Q: What is the starting design, and how does it sit on its target? It is a 63-residue minibinder against a CS domain-containing protein from Methanobacteriaceae.

Target: MKLTYIPSAYITHTGKIYEITVEVPGVKKSDIHLEMTEHGFCLNAEGEKFKYSGCWSLAHRVKPETASAGFSDGLLRITVELAEGVKGLEVPVD

Starting design: SVAGVSRKAIEDLVQEVLEEMLGPAELLSMELEPVEPDIANILAIFRHRGRIRTRPFELDPNQ

Here is the predicted structure of the unmutated complex.
């Protein structure tokens, strides 16, 4: 019997790159399984009595072949390039 | 109970899992919501490093 937890993910991007951090303490790097698609990513990681499992959609299409991931101190840090750049406009704050 | 497992046994499992995930932690209370006869949602309320925190889990006996 195991508990499943959907880990916390923090997703931001510049006009060209997503920067993603996922909190997955209590597992080893070798237990982490990460899959990136053009539209999002899925993460599975197992401990002894629990597992992390989750999938996230990204607002902008990405190039999965550019994805890079590192793990230390319970944080999985992922970068991936947007397929096309993003253009924004400044919104005045009243 | 969920899947024939007592509330106390579930609390003990949650306590063990919190310690495995985060190091020293103390479960303070637990909300248990059955979804199916053998699956439940859990909200753990616990103390970790002097702070009261919450963490949701899903209980699945087939794991």
């Amino acid at each position: 019997m195991k508990l499943t937890y959907i880990p916390s993910a923090y997703i931001t991007h510049t006009g060209k790159i997503y920067e993603i951090t996922v909190e997955v303490p209590g597992v080893k790097k070798s237990d982490i399984h990460l899959e990136m698609t053009e539209h999002g990513f899925c993460l599975n990681a197992e401990g002894e009595k629990f597992k992390y499992s989750g999938c996230w959609s990204l607002a902008h299409r990405v190039k999965p072949e550019t994805a890079s991931a590192g793990f230390s101190d319970g944080l999985l840090r992922i970068t991936v390039e947007l397929a096309e750049g993003v253009k924004g406009l400044e919104v005045p704050v009243d | 109970s969920v899947a024939g497992v007592s509330r106390k046994a579930i609390e003990d499992l949650v306590q063990e899992v919190l310690e495995e995930m985060l190091g020293p932690a103390e479960l303070l209370s637990m909300e248990l919501e059955p979804v199916e006869p053998d699956i439940a949602n859990i909200l753990a309320i616990f103390r970790h490093r002097g702070r009261i925190r919450t963490r949701p889990f899903e209980l699945d006996p087939n794991q």

A: Every structure and outcome here is computed, not measured in an assay. The binder's third strand runs along the target's N-terminal strand, with backbone hydrogen bonds from binder Glu58, Asp60 and Gln63 to target Thr4, Lys2 and Met1, respectively. Binder Phe57 and Leu59 cover target Met1, Leu3 and Tyr5. From the binder's first helix, Leu13, Val17 and Met21 pack against the same patch and extend to target Lys49, Phe50 and Tyr52.

Q: Do the binder mutations Glu16→Tyr and Arg55→His favour or disfavour binding?

A: They strongly disfavour predicted binding. Glu16, in the first helix, forms a salt bridge with target Lys49, and Arg55, in the third strand, rests on target Tyr5. The variant has no reliable placement on the target, so its new contacts are unknown, and either mutation could be responsible. The starting design remains the running best.

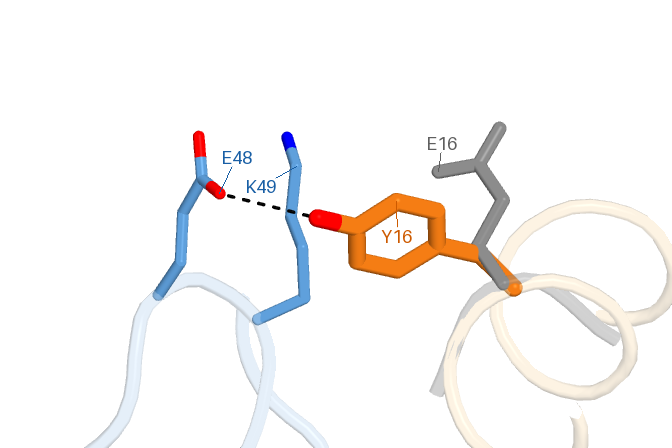
Glu16→Tyr is shown with the old side chain in gray, the new one in orange, and target Glu48 and Lys49 in blue. Only one of the repeated predictions is pictured each time, with dashes for its possible hydrogen bonds; the text counts only contacts that most of the models share.

Q: How do Val14→Gln, Met21→Val and Glu58→Lys alter the interaction?

A: The predicted interaction is diminished, and the mutations are dropped. In the running best, helix residue Val14 touches target Leu3, Met21 lies against target Tyr5, Phe50 and Tyr52, and Glu58 pairs with target Thr4. The variant's position is uncertain, but a polar glutamine and a shorter valine may suit those hydrophobic surfaces less well.

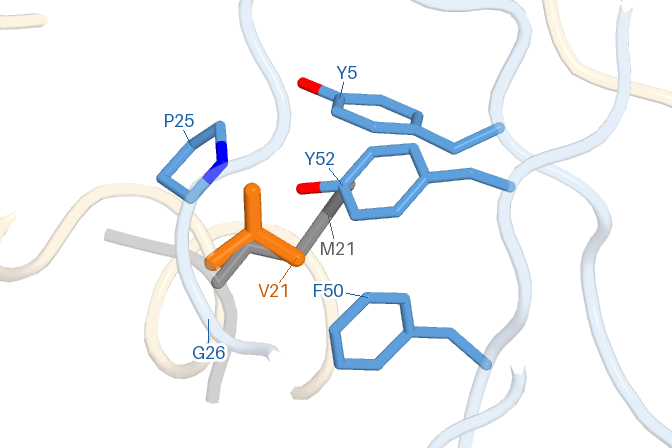
Met21→Val is shown with target Tyr5, Pro25, Phe50 and Tyr52.

Q: Is the Glu16→Arg variant a stronger or weaker binder than the running best?

A: Weaker, by prediction, so it is set aside. The mutation replaces the negative partner of target Lys49 with a positive side chain. Repulsion is a reasonable inference, though there is no dependable structure to confirm it.

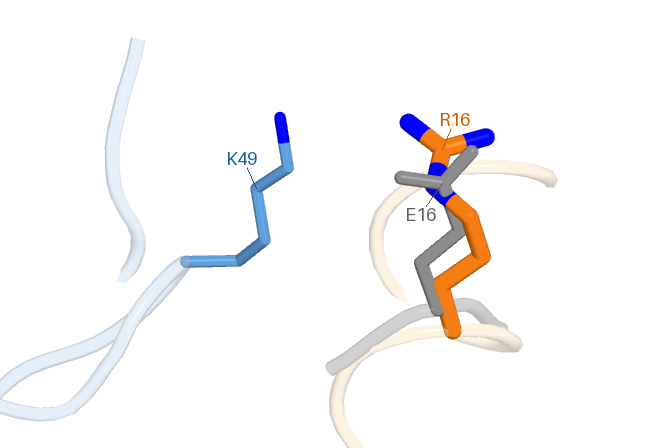
Glu16→Arg appears with target Lys49.

Q: Is binding gained or reduced with Val17→Ile, Met21→Tyr and Asp60→Glu?

A: Predicted binding is greatly reduced, and none is kept. Val17 sits against target Leu3, Lys49 and Phe50, Met21 meets the target's aromatic cluster, and Asp60 bonds to target Lys2 through the backbone. Larger side chains at 17 and 21 may crowd the helix off the target, but the variant cannot be placed well enough to tell.

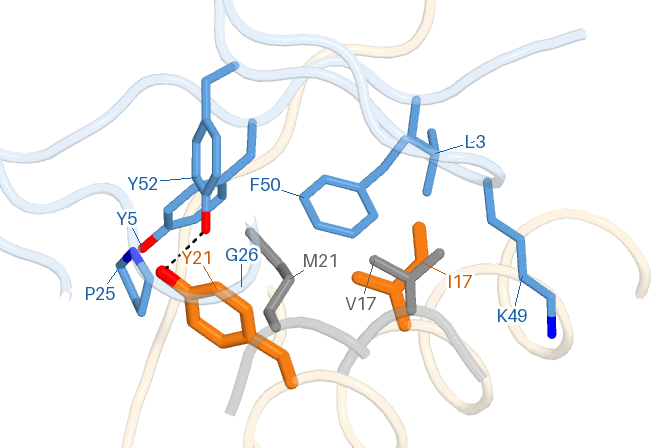
Met21→Tyr and Val17→Ile are shown with target Leu3, Tyr5, Lys49, Phe50 and Tyr52.

Q: Are Leu22→Tyr, Arg55→Lys and Pro61→Met predicted to strengthen or weaken binding?

A: They are predicted to weaken it, so the running best stands. Helix residue Leu22 only grazes target Pro25, loop residue Pro61 hardly reaches target Met1, and Arg55 leans on target Tyr5. No trustworthy arrangement emerges for the variant, leaving the cause open.

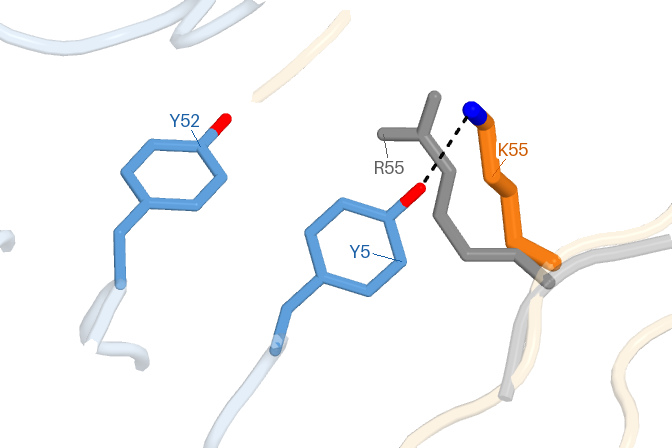
Arg55→Lys appears with target Tyr5 and Tyr52.

Q: Does Glu16→Gln favour or disfavour binding?

A: It does neither in the prediction, and Glu16 stays. Glutamine gives up the salt bridge but still lies against target Lys49. The ion pair therefore seems dispensable: this position tolerates losing its charge better than having it reversed.

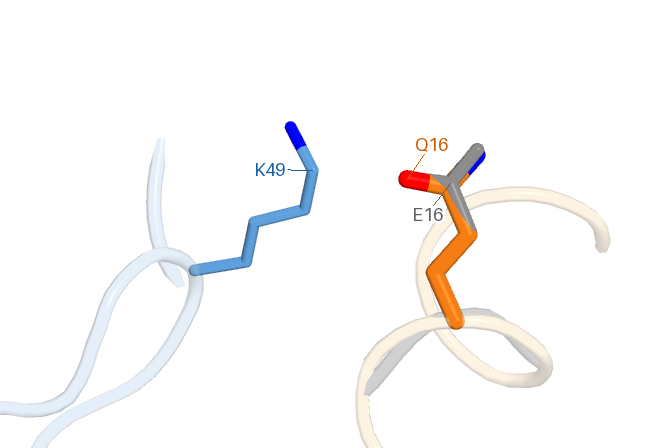
Glu16→Gln is shown with target Lys49.

Q: How does Pro56→Phe alter the interaction?

A: It leaves the predicted interaction essentially unaltered and is not adopted. Proline, in the third strand, rests against target Tyr5, whereas phenylalanine only brushes target Thr4 and Tyr5. The large ring apparently finds little extra surface to cover.

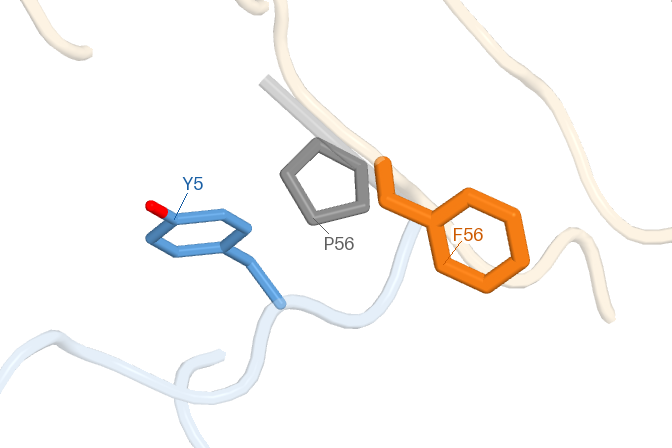
Pro56→Phe appears with target Tyr5.

Q: With Glu20→Gln and Glu58→Lys, is the binder stronger or weaker?

A: Neither; it is predicted to be about on par, so the starting design stands. Helix residue Glu20 hydrogen-bonds to the backbone of target Glu48 and Lys49, but sits near Glu48's negative charge. Glutamine sheds both the bonds and the repulsion, which may cancel, and keeps contact with target Phe50. Lys58 retains the backbone bond to target Thr4.

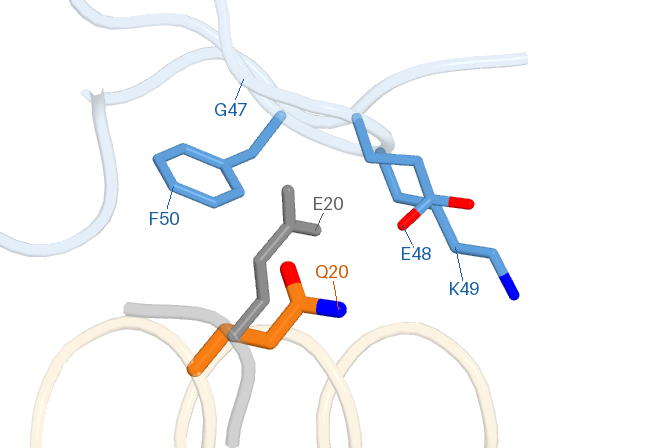
Glu20→Gln is shown with target Gly47, Glu48, Lys49 and Phe50.

Q: Is binding gained or reduced with Leu13→Phe and Arg55→Met?

A: Predicted binding is gained, and this variant becomes the running best. On the helix, Phe13 keeps leucine's contacts with target Met1, Leu3 and Lys49 and also reaches target Lys2. Met55 lies on target Tyr5 as arginine does. Binder Val5 loses touch with target Met1, and binder Glu16 loses its salt bridge. The ring's broader coverage may outweigh those losses, though this step does not separate the mutations.

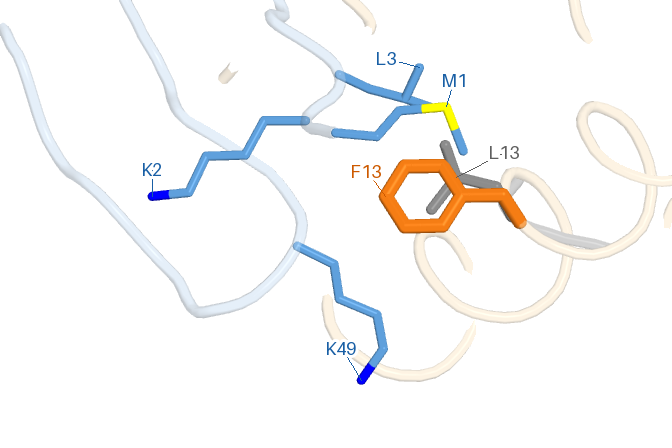
Leu13→Phe appears with target Met1, Lys2, Leu3 and Lys49.

Q: Is Pro61→Val predicted to strengthen or weaken binding?

A: It is predicted to strengthen it, and is carried forward. Both residues touch target Met1 from the binder's last loop, so that contact does not explain the gain. Elsewhere, binder Val5 returns to target Met1, and binder Glu16 trades packing for its salt bridge to target Lys49, while binder Glu20 loses some contact with target Glu48 and Lys49. Removing proline's backbone constraint may let the binder settle differently.

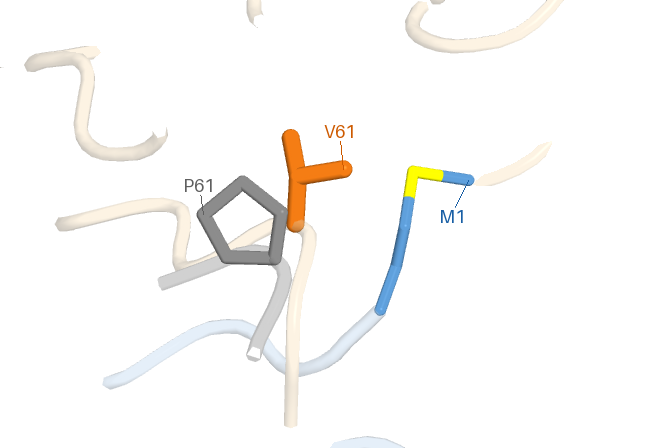
Pro61→Val is shown with target Met1.

Q: Do Ala3→Pro, Pro56→Ile and Glu58→Arg favour or disfavour binding?

A: They favour predicted binding, and all join the running best. Loop position 3 has no lasting target contact either way. Ile56 only skims target Thr4 and Tyr5, where proline rests on Tyr5, and Arg58 keeps the backbone bond to target Thr4. Binder Leu22 now meets target Pro25, while binder Val61 stops packing against target Met1. The mutated residues' own contacts offer no explanation, but isoleucine generally suits a strand better than proline and may steady this one.

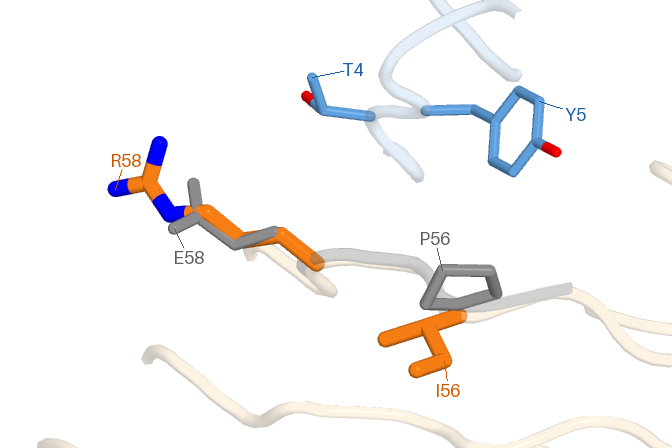
Glu58→Arg and Pro56→Ile appear with target Thr4 and Tyr5.

Q: How do Phe13→Leu, Ile56→Pro and Arg58→Gln alter the interaction?

A: The predicted interaction is sharply diminished, so they are discarded. Leu13 lacks the ring's reach to target Lys2, Pro56 rests on target Tyr5 again, and Gln58 keeps the backbone pairing. Binder Leu22 leaves target Pro25, although binder Val14 and Gln63 regain contacts with target Leu3 and Lys51. Less coverage at 13 and a less regular strand could both contribute.

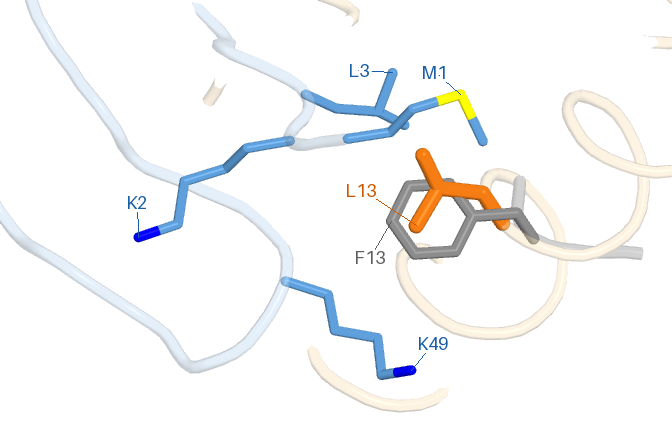
Phe13→Leu is shown with target Met1, Lys2, Leu3 and Lys49.

Q: Is the Leu59→Tyr variant stronger or weaker than the running best?

A: It is predicted to be weaker, and Leu59 stays. Tyrosine still contacts target Met1 and Leu3 from the third strand, but binder Asp60 and Gln63 lose their backbone bonds to target Lys2 and Met1. The bulkier side chain may pry the end of the pairing apart, a cost that binder Glu20's renewed contacts with target Glu48 and Lys49 apparently fail to offset.

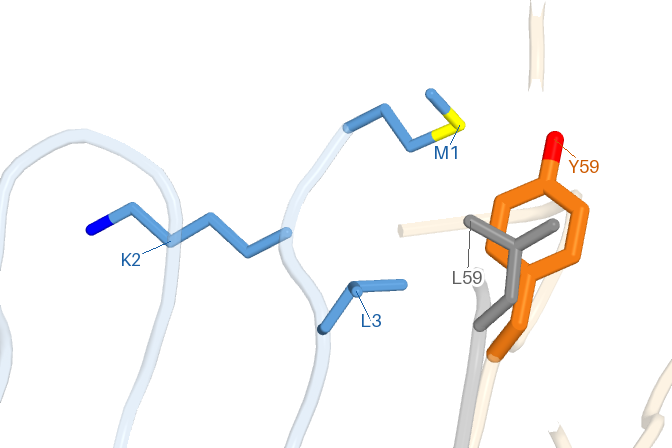
Leu59→Tyr appears with target Met1, Lys2 and Leu3.

Q: Is binding gained or reduced with Arg7→Phe and Ile56→Pro?

A: Modelled binding is greatly reduced, and neither is kept. Helix position 7 makes no consistent target contact before or after, and proline actually touches target Tyr5 more than isoleucine does. The contacts do not explain the loss. Proline may distort the strand, but an effect of Phe7 on the binder's fold is also possible.

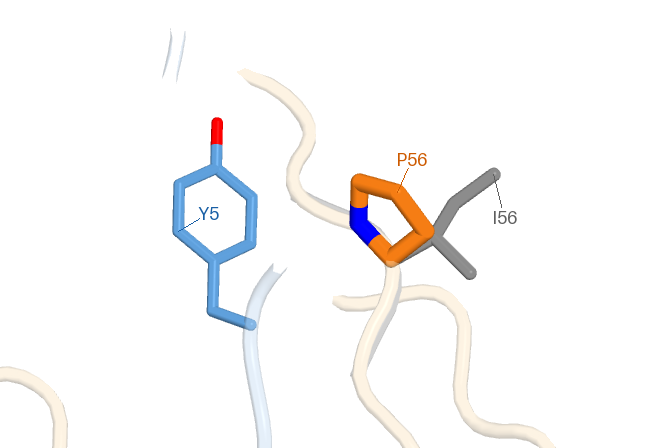
Ile56→Pro is shown with target Tyr5.

Q: Are Phe57→Val, Arg58→Ile and Gln63→Met predicted to strengthen or weaken binding?

A: They are predicted to weaken it greatly, so the running best is unchanged. In the strand, Val57 still meets target Leu3 and Tyr5, and Ile58 still pairs with target Thr4. Terminal Met63 keeps its backbone bond to target Met1 and adds contact with target Lys2, while binder Leu22 loses target Pro25. Valine probably fills less space than the ring, though its share of the loss is not isolated.

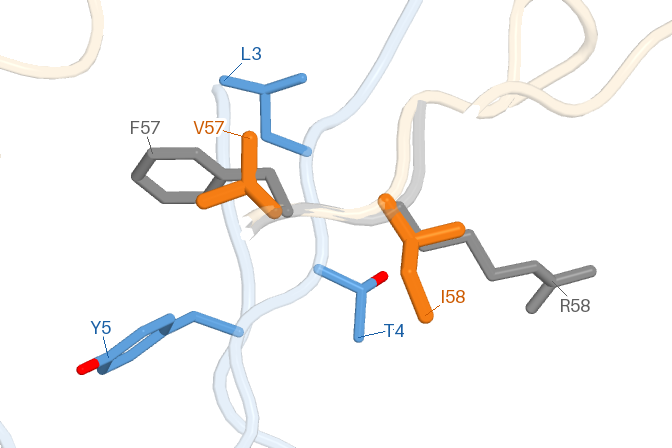
Phe57→Val and Arg58→Ile appear with target Leu3, Thr4 and Tyr5.

Q: Does Phe13→His favour or disfavour binding?

A: It strongly disfavours predicted binding, and Phe13 stays. Histidine keeps contact with target Met1, Leu3 and Lys49 and adds a hydrogen bond to Met1's backbone, but no longer reaches target Lys2. Binder Val14 and Glu20 also gain contacts. This site seems to value a large nonpolar ring well above an added hydrogen bond, perhaps because burying a polar ring is costly.

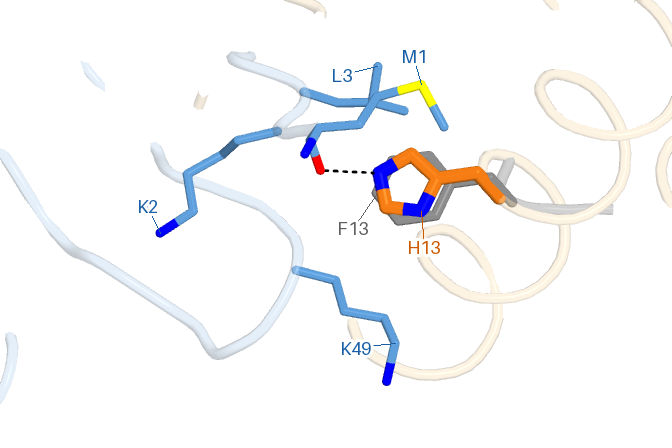
Phe13→His is shown with target Met1, Lys2, Leu3 and Lys49.

Q: How do Ile56→Thr and Gln63→Val alter the interaction?

A: The computed interaction is greatly diminished, and both are dropped. Thr56 keeps a faint touch on target Tyr5 but loses isoleucine's equally faint one on target Thr4. Val63 preserves the backbone bond to target Met1, and binder Glu20 gains a bond to the backbone of target Lys49. These small shifts do not account for so large a loss.

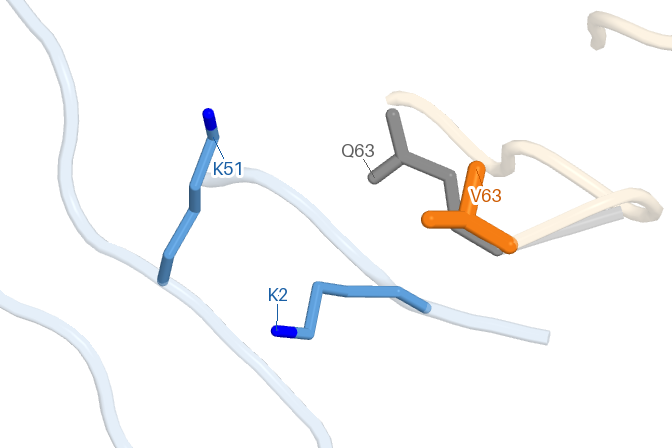
Gln63→Val appears with target Lys2 and Lys51.

Q: With Ile42→Gln, Phe57→Tyr and Arg58→Met, is the binder stronger or weaker?

A: Far weaker, by prediction, so none is adopted. Ile42, in the second strand, just reaches target Leu3, Phe57 covers target Leu3 and Tyr5, and Arg58 pairs with target Thr4. New polar groups at 42 and 57 might disturb this hydrophobic region, but the variant's placement is too uncertain to say.

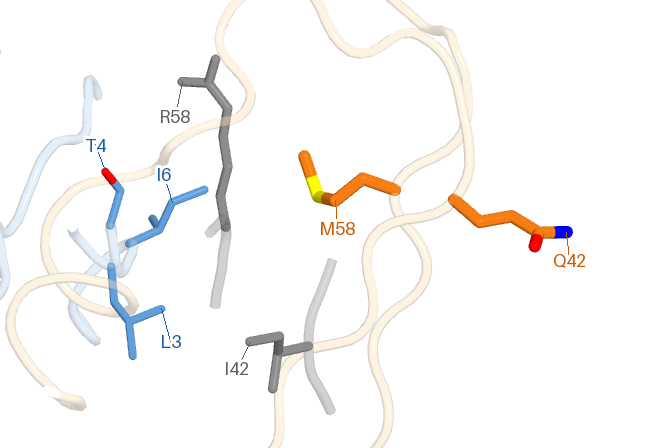
Ile42→Gln and Arg58→Met are shown with target Leu3, Thr4 and Ile6, with the variant laid onto the earlier design's pose.

Q: Which design is best overall?

A: It is the one carrying Ala3→Pro, Leu13→Phe, Arg55→Met, Pro56→Ile, Glu58→Arg and Pro61→Val. It is predicted to bind far better than the starting design, and its interface is modelled with confidence.

Final design: SVPGVSRKAIEDFVQEVLEEMLGPAELLSMELEPVEPDIANILAIFRHRGRIRTMIFRLDVNQ

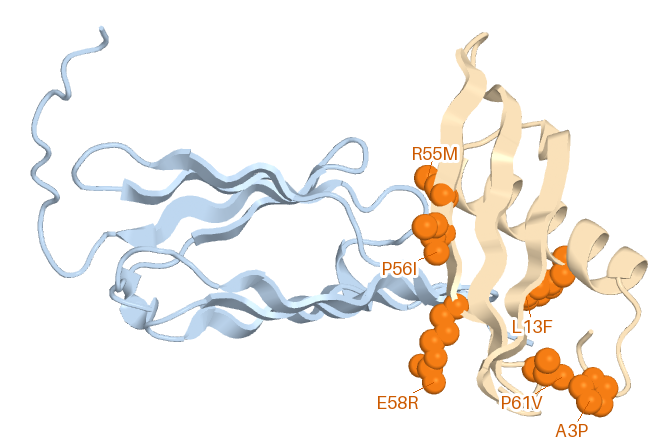
The whole final complex is shown with the target in pale blue, the binder in pale orange, and side chains that differ from the start as orange spheres.

Q: What does this target want from a binder?

A: The predictions favour backbone pairing along the target's N-terminus, flanked by hydrophobic packing. Binder Arg58 and Asp60 bond to target Thr4 and Lys2, and binder Val61 and Gln63 to target Met1. Valine is preferred to proline at 61. Isoleucine at 56 accompanies the best result, although it is never tested alone.

On the helix, the predictions favour a large nonpolar ring at 13, over target Met1, Lys2, Leu3 and Lys49. Binder Val17 and Met21 extend that surface to target Tyr5, Phe50 and Tyr52, and binder Leu22 reaches target Pro25. From the strand, binder Met55, Phe57 and Leu59 supply nonpolar cover for target Tyr5, Leu3 and Met1. Binder position 16 accepts glutamate or glutamine, and position 20 appears to as well.

The clearest things to avoid are arginine at 16, histidine at 13 and tyrosine at 59. Less certainly, because those mutations come in groups, the predictions also disfavour proline or threonine at 56, resizing 17 or 21, and a smaller or more polar side chain at 57.